The target was a DUF1643 domain-containing protein from Lactobacillales. Its binding site was a patch of loops and helical segments that mixed polar, basic and hydrophobic side chains.

Target sequence: MNTERSTIVVEMLLNEEKTERYLYKRIWSKAKAPKLACVMTIHPGSTDPNSMDLTTMLIANAINEMGYDGFLGVNLTSKLQQKRKISASDFSEENDSAILEAFNDENVEKIIVAVGSSIKTNKEANTQLKNIIAQLSEERQKMVEVLVGLDGPVHPLTPIARGVGGWRFAKLKV

Starting binder, a 72-residue helical miniprotein: QFGFESLGLSDAEWERIFDEAYEQGVSPDDVYTGKPSAATRERLLEKLLRNTKDPERRRTIEKALREVRAQQ

The predicted pose of the binder on its target:
Amino acid sequence: MNTERSTIVVEMLLNEEKTERYLYKRIWSKAKAPKLACVMTIHPGSTDPNSMDLTTMLIANAINEMGYDGFLGVNLTSKLQQKRKISASDFSEENDSAILEAFNDENVEKIIVAVGSSIKTNKEANTQLKNIIAQLSEERQKMVEVLVGLDGPVHPLTPIARGVGGWRFAKLKV
Amino acid sequence: QFGFESLGLSDAEWERIFDEAYEQGVSPDDVYTGKPSAATRERLLEKLLRNTKDPERRRTIEKALREVRAQQ
């Protein structure tokens, strides 16, 4: 009979008003160079580091099962509680810079696009993602994969992504 | 409150719901947990029904619509 102990550090990069989140960091290892994945969704769910929505819980569990020490969460758009369809006005240089910094983090070994079917069905989201990825080195672009089900991109809350067998990936089509 | 979990939606139906929810400023987490109003849930189901051709799937969605409408 053994005690297992884990310490989890959560950090968020927010704007001053706490209406935007640029980065979510969750690390459950004491290693100086933790093995990380970077996971992108559409928009942030919370600005309270002590709050955990279902999507974040599912990401954390999946990343842990794949053998990582934590993840960096980024979002295509930074604002909470958007009231309309994603448009070009929802993108910002500040958020894009935070995404690129996370994608280029020296401890990140996999970049996962977990936005769901919007990457195929929303042209502005698709164009913005491709523009961000084009700014990466070829080496970093090769690390980019999409969370998929049987018929294409899926969100972590989609039943197949929550099911037995874990997450599946495909390369992002240009 | 009713989440969409109990409806037995396929992966593709869930993704269509999420796409419409984003257009209305509703997150997938909110859809899953049933936070949107009955009126919002009705609109999401109506959109799903419009895009569904299979008769059995249509009947399932129509049943869900009747239940949501009864809550208003």

On the target, S117, S118, T121 and T158 offered hydroxyl groups, while I42, L54, V154, L157, P159 and I160 supplied nonpolar surface alongside H43 and H155. Positive charge came from R162 and the loop running from Q81 to K85. All structures and binding outcomes here were computed, and none was checked by experiment. Each mutant was built on the best design so far, called the parent sequence.

Computed D19E vs. the starting sequence; positive for predicted binding. On binder helix 1, D19 had hydrogen-bonded to target S117, S118 and T121. Glutamate kept the bonds to S117 and T121 and lay against all three residues, although the bonding to S118 went, as did a backbone bond between binder E23 and target K85. The extra methylene probably let the carboxylate reach these hydroxyls while burying more surface. D19E was carried forward.

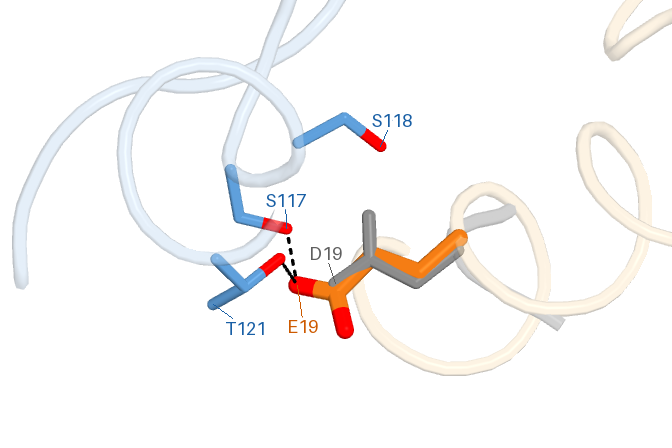
D19E beside target S117, S118 and T121, with the old side chain in gray, the new one in orange and target residues in blue. In every panel, a dashed line is a polar contact in that particular model; only those that persist from model to model count as bonds in the text.

Versus the parent sequence, E23Y/P28S/Y32E was predicted to bind far worse. In the parent, binder E23 rested on target K85, and on helix 2, P28 met target H155 while Y32 covered target L54, L157 and R162, hydrogen-bonding to the arginine. The mutant could not be placed reliably on the target. Putting polar groups where two rings had packed may have been costly, but no single mutation could be blamed.

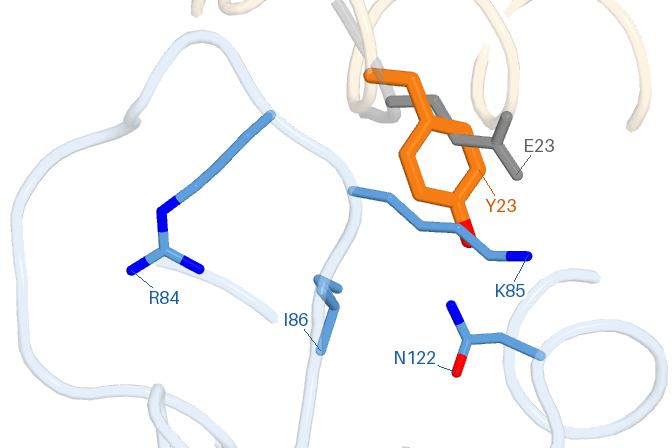
E23Y laid onto the parent's pose, with target R84, K85, I86 and N122.

Annotation for the binder: T33N made it bind the target about the same, as modelled. T33, on helix 2, had touched target L54, whereas asparagine found no lasting partner, and a few helix 1 contacts were rearranged. The contact with L54 therefore seemed to contribute little. The parent sequence kept T33.

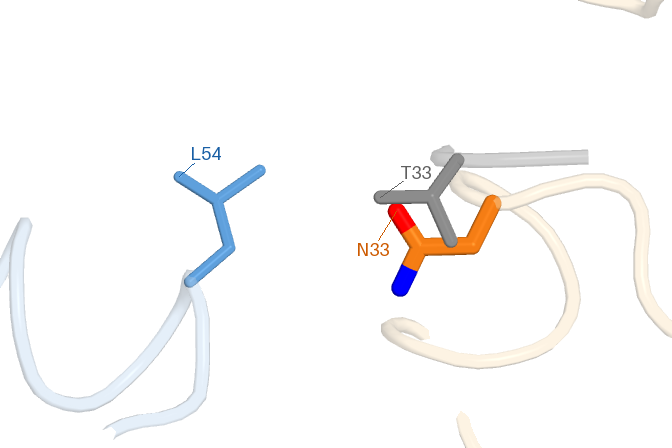
T33N next to target L54.

The Y22M mutant was expected to bind the target far less avidly than the parent sequence. The tyrosine on binder helix 1 had sat against target I42 and H43, and with methionine there, no dependable binding mode emerged. Since this was the only mutation, it marked position 22 as important. A flexible thioether presumably could not replace the broad, rigid face of the ring.

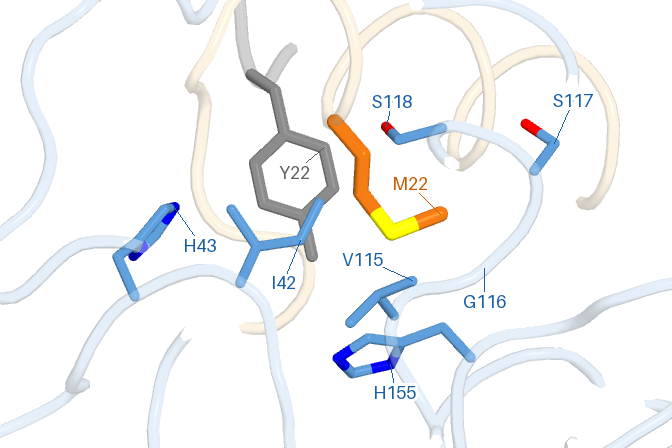
Y22M among target I42, H43, V115, S118 and H155.

My guess from the modelling was that F18L/E19Q/E23F weakened binding greatly. All three sat on binder helix 1, where F18 had lain against target H155 and L157, E19 had bonded to target S117 and T121, and E23 had leaned on target K85. The predicted complex was too uncertain to read. Losing the ring at 18 or either carboxylate could have contributed, and these effects were not separated.

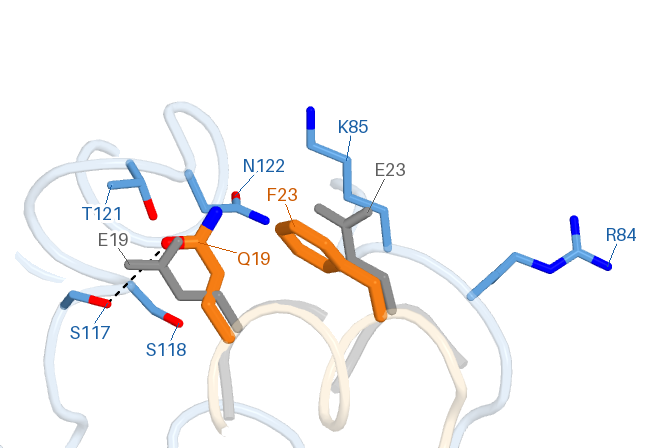
E19Q and E23F with target R84, K85, S117, S118, T121 and N122.

Computed E5D/Y32V/T40E vs. the parent sequence; strongly negative for predicted binding. In this parent, neither E5 in a binder loop nor T40 on helix 3 held a steady contact, while Y32 engaged target L54, L157 and R162. The mutant settled into no trustworthy pose. Removing the tyrosine was the most visible change at the interface, but that did not establish it as the cause.

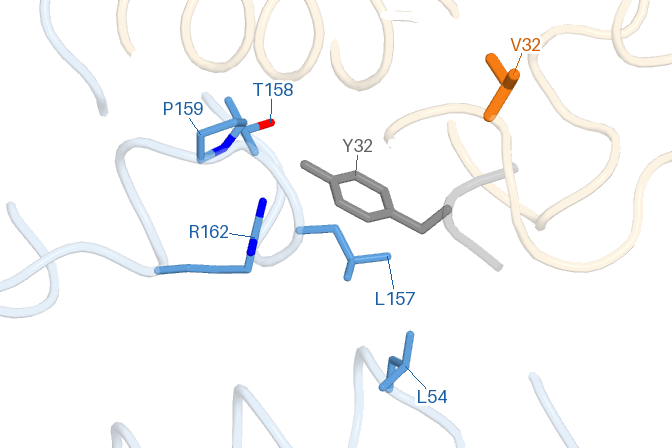
Y32V superimposed on the parent's pose, with target L54, L157, T158, P159 and R162.

Versus the parent sequence, D11I/F18M/Y22M bound far worse in the prediction. Binder D11, on helix 1, had touched target T158 and I160 and hydrogen-bonded to the I160 backbone, which an isoleucine side chain cannot do. The rings of binder F18 and Y22 were also gone, and no credible complex formed. Y22M had been very damaging alone, so this result said little about the other two mutations.

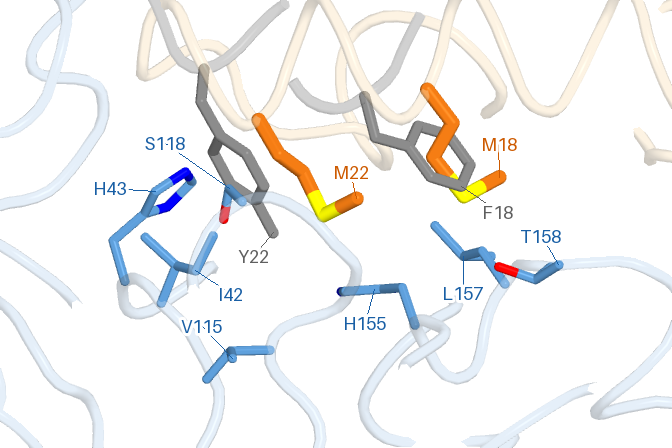
Y22M and F18M with target I42, H43, H155 and L157.

Annotation for the binder: E15L/Y22E/D29H was predicted to make it bind the target far worse. Binder E15, on helix 1, had hydrogen-bonded to target S117, T158 and the H155 backbone. Binder D29, on helix 2, had bonded to target T55 and the backbone of L54 and T55, despite the nearby negative charge of target D53. The mutant gave up both carboxylates and the Y22 ring, and its placement was unresolved. Any of those losses might have mattered.

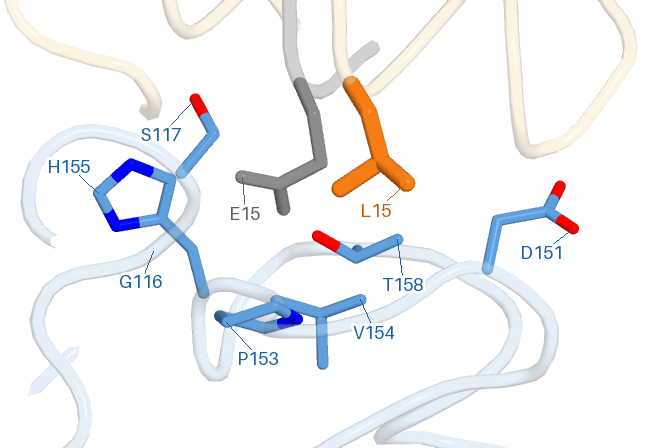
E15L with target S117, P153, V154, H155 and T158.

The G25H mutant was expected to bind the target less avidly than the parent sequence. G25, in the loop after binder helix 1, had only grazed target Q81, Q82 and K83. Histidine pressed against target Q82, K83 and R84 and hydrogen-bonded to the R84 backbone. These added contacts did not explain the decline. Perhaps the turn needed a backbone shape that glycine adopts more easily.

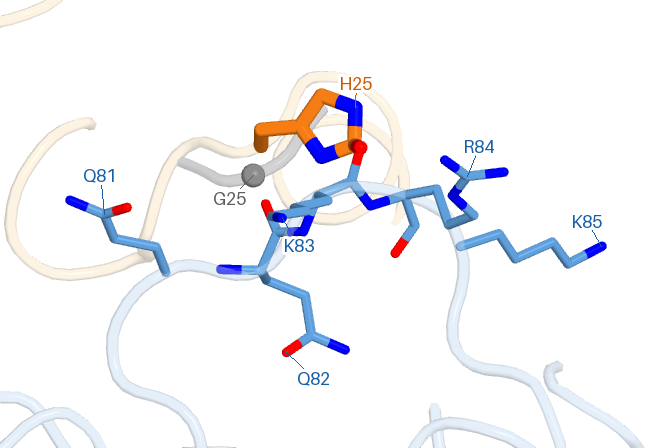
G25H beside target Q81, Q82, K83, R84 and K85.

My guess, going by the computed result, was that E15D weakened binding sharply. Binder E15 had bridged target S117 on one side and H155 and T158 on the other, while lying against V154. Aspartate retained only the bonds to S117, and new contacts between binder Y22 and target H155 did not compensate. With the charge unchanged, the likely problem was reach, since aspartate is one methylene shorter.

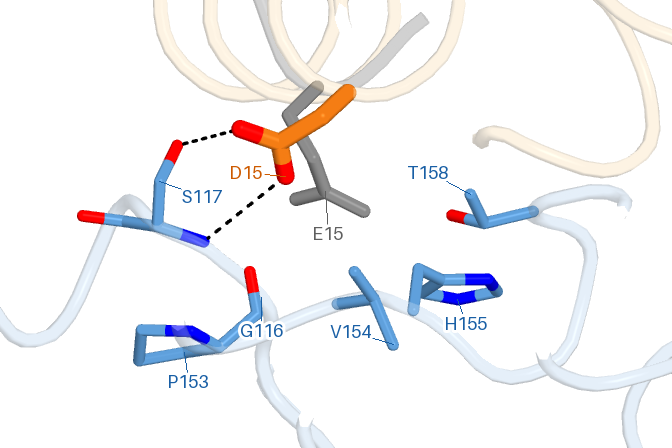
E15D with target S117, V154, H155 and T158.

Computed P28Q vs. the parent sequence; negative for predicted binding. Glutamine preserved the proline's contact with target H155 and added a hydrogen bond to target H43. Binder Y22 also picked up target T77 and I86, and binder E23 made a backbone bond to target R84. The contacts alone did not account for the loss. Proline may have helped by stiffening the start of helix 2.

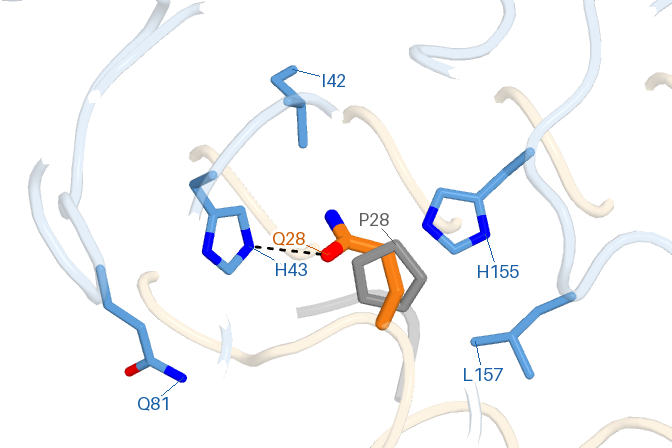
P28Q with target I42, H43, Q81, H155 and L157.

Versus the parent sequence, Y32V/P36M/T40E was predicted to bind far better. V32 kept only target L157 from the tyrosine's partners, loop residue 36 had no stable target contact before or after, and E40 formed a salt bridge from helix 3 to target K83. Binder E23 also gained a salt bridge to target K85, and the G25 backbone bonded to target Q81. Better charge pairing with the basic loop was a plausible reason, though no mutation was tested alone. Y32V and T40E had fared badly alongside E5D, suggesting that E5D hurt, P36M helped indirectly, or both. All three mutations joined D19E in the new parent sequence.

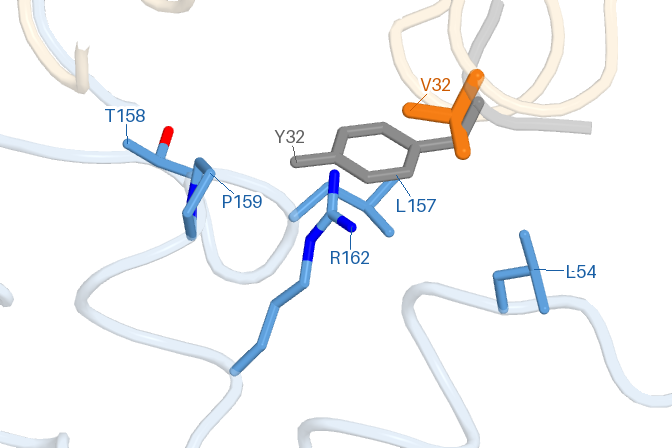
Y32V with target L54, L157, T158, P159 and R162.

Annotation for the binder: D11M/E19H/S27N made it bind the target far worse, as computed. M11 touched target P159 and lost the aspartate's bond to the I160 backbone. H19 lay against target S117, V154 and T158 without the glutamate's hydrogen bonds, and loop residue N27 made fuller contact with target Q81 than serine had. The whole binder shifted, breaking the bonds from its E15 to target S117 and a salt bridge from its E5 to target R162. The acids at 11 and 19 may have held helix 1 in register, although their roles were not isolated.

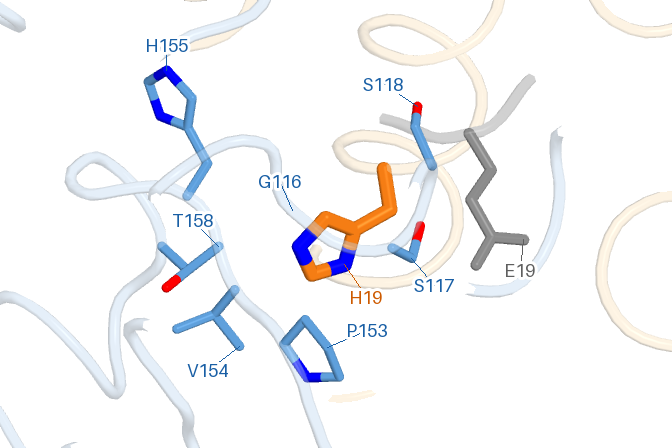
E19H with target S117, S118, V154, H155 and T158.

The E15S mutant was expected to bind the target less avidly than the parent sequence. Serine merely brushed target S117, P153, V154 and T158, leaving none of the glutamate's hydrogen bonds, and binder E19 lost its bond to target T121. As with E15D, a shorter polar side chain seemed unable to span this part of the site.

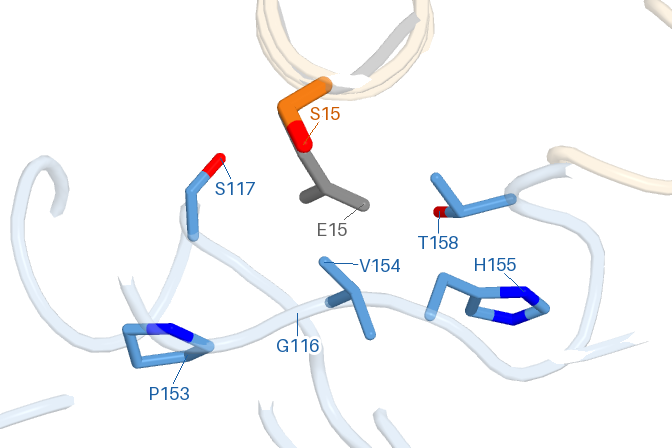
E15S with target S117, P153, V154, H155 and T158.

My guess from the prediction was that E15L/E23P/E40D weakened binding severely. No convincing bound arrangement was found. Leucine could not supply the side-chain hydrogen bonds of binder E15. Proline removed the partner of target K85 and may have distorted helix 1, and aspartate shortened the reach toward target K83. The single mutants at position 15 made E15L a reasonable suspect, without clearing the others.

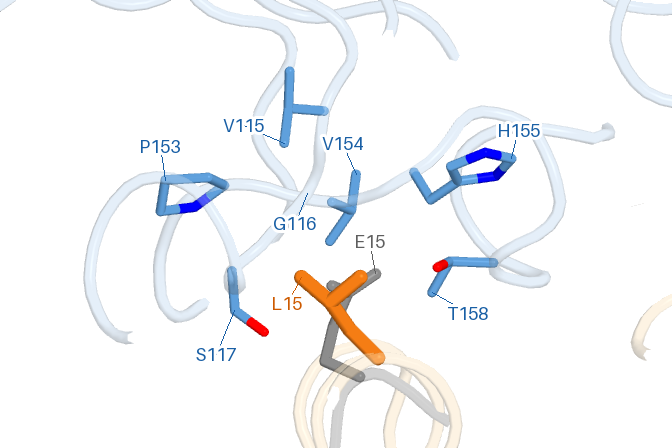
E15L placed on the parent's pose, with target S117, V154, H155 and T158.

The best design carried D19E, Y32V, P36M and T40E. It was predicted to bind far better than the starting binder, and its interface was modelled with confidence.

Final sequence: QFGFESLGLSDAEWERIFEEAYEQGVSPDDVVTGKMSAAERERLLEKLLRNTKDPERRRTIEKALREVRAQQ

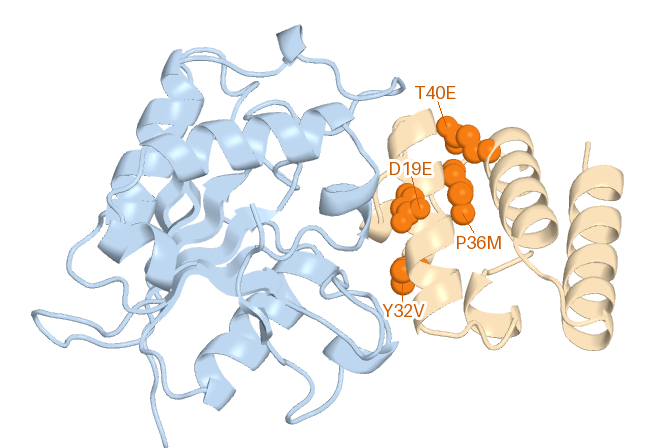
The final complex, with the target in pale blue, the binder in pale orange and the side chains that differ from the start as orange spheres.

Overall, the predictions favored a binder whose helix 1 combined long acids with aromatic rings. Single mutations gave the clearest support to glutamate at 15, spanning target S117, H155 and T158, glutamate at 19, facing target S117 and T121, and tyrosine at 22, against target I42 and H43. Binder D11 and D29 bonded to the target backbone, W14 covered target P159, and F18 covered target H155 and L157, though none of these was tested alone. Around that core, the favored design paired binder E5, E23 and E40 with target R162, K85 and K83, respectively. Valine sufficed at binder position 32 in the company of M36 and E40, and position 33 tolerated asparagine.

The predictions disfavored shortening binder E15, exchanging the Y22 ring for methionine, and replacing G25 or P28 with the larger polar residues tried, even when those replacements added contacts.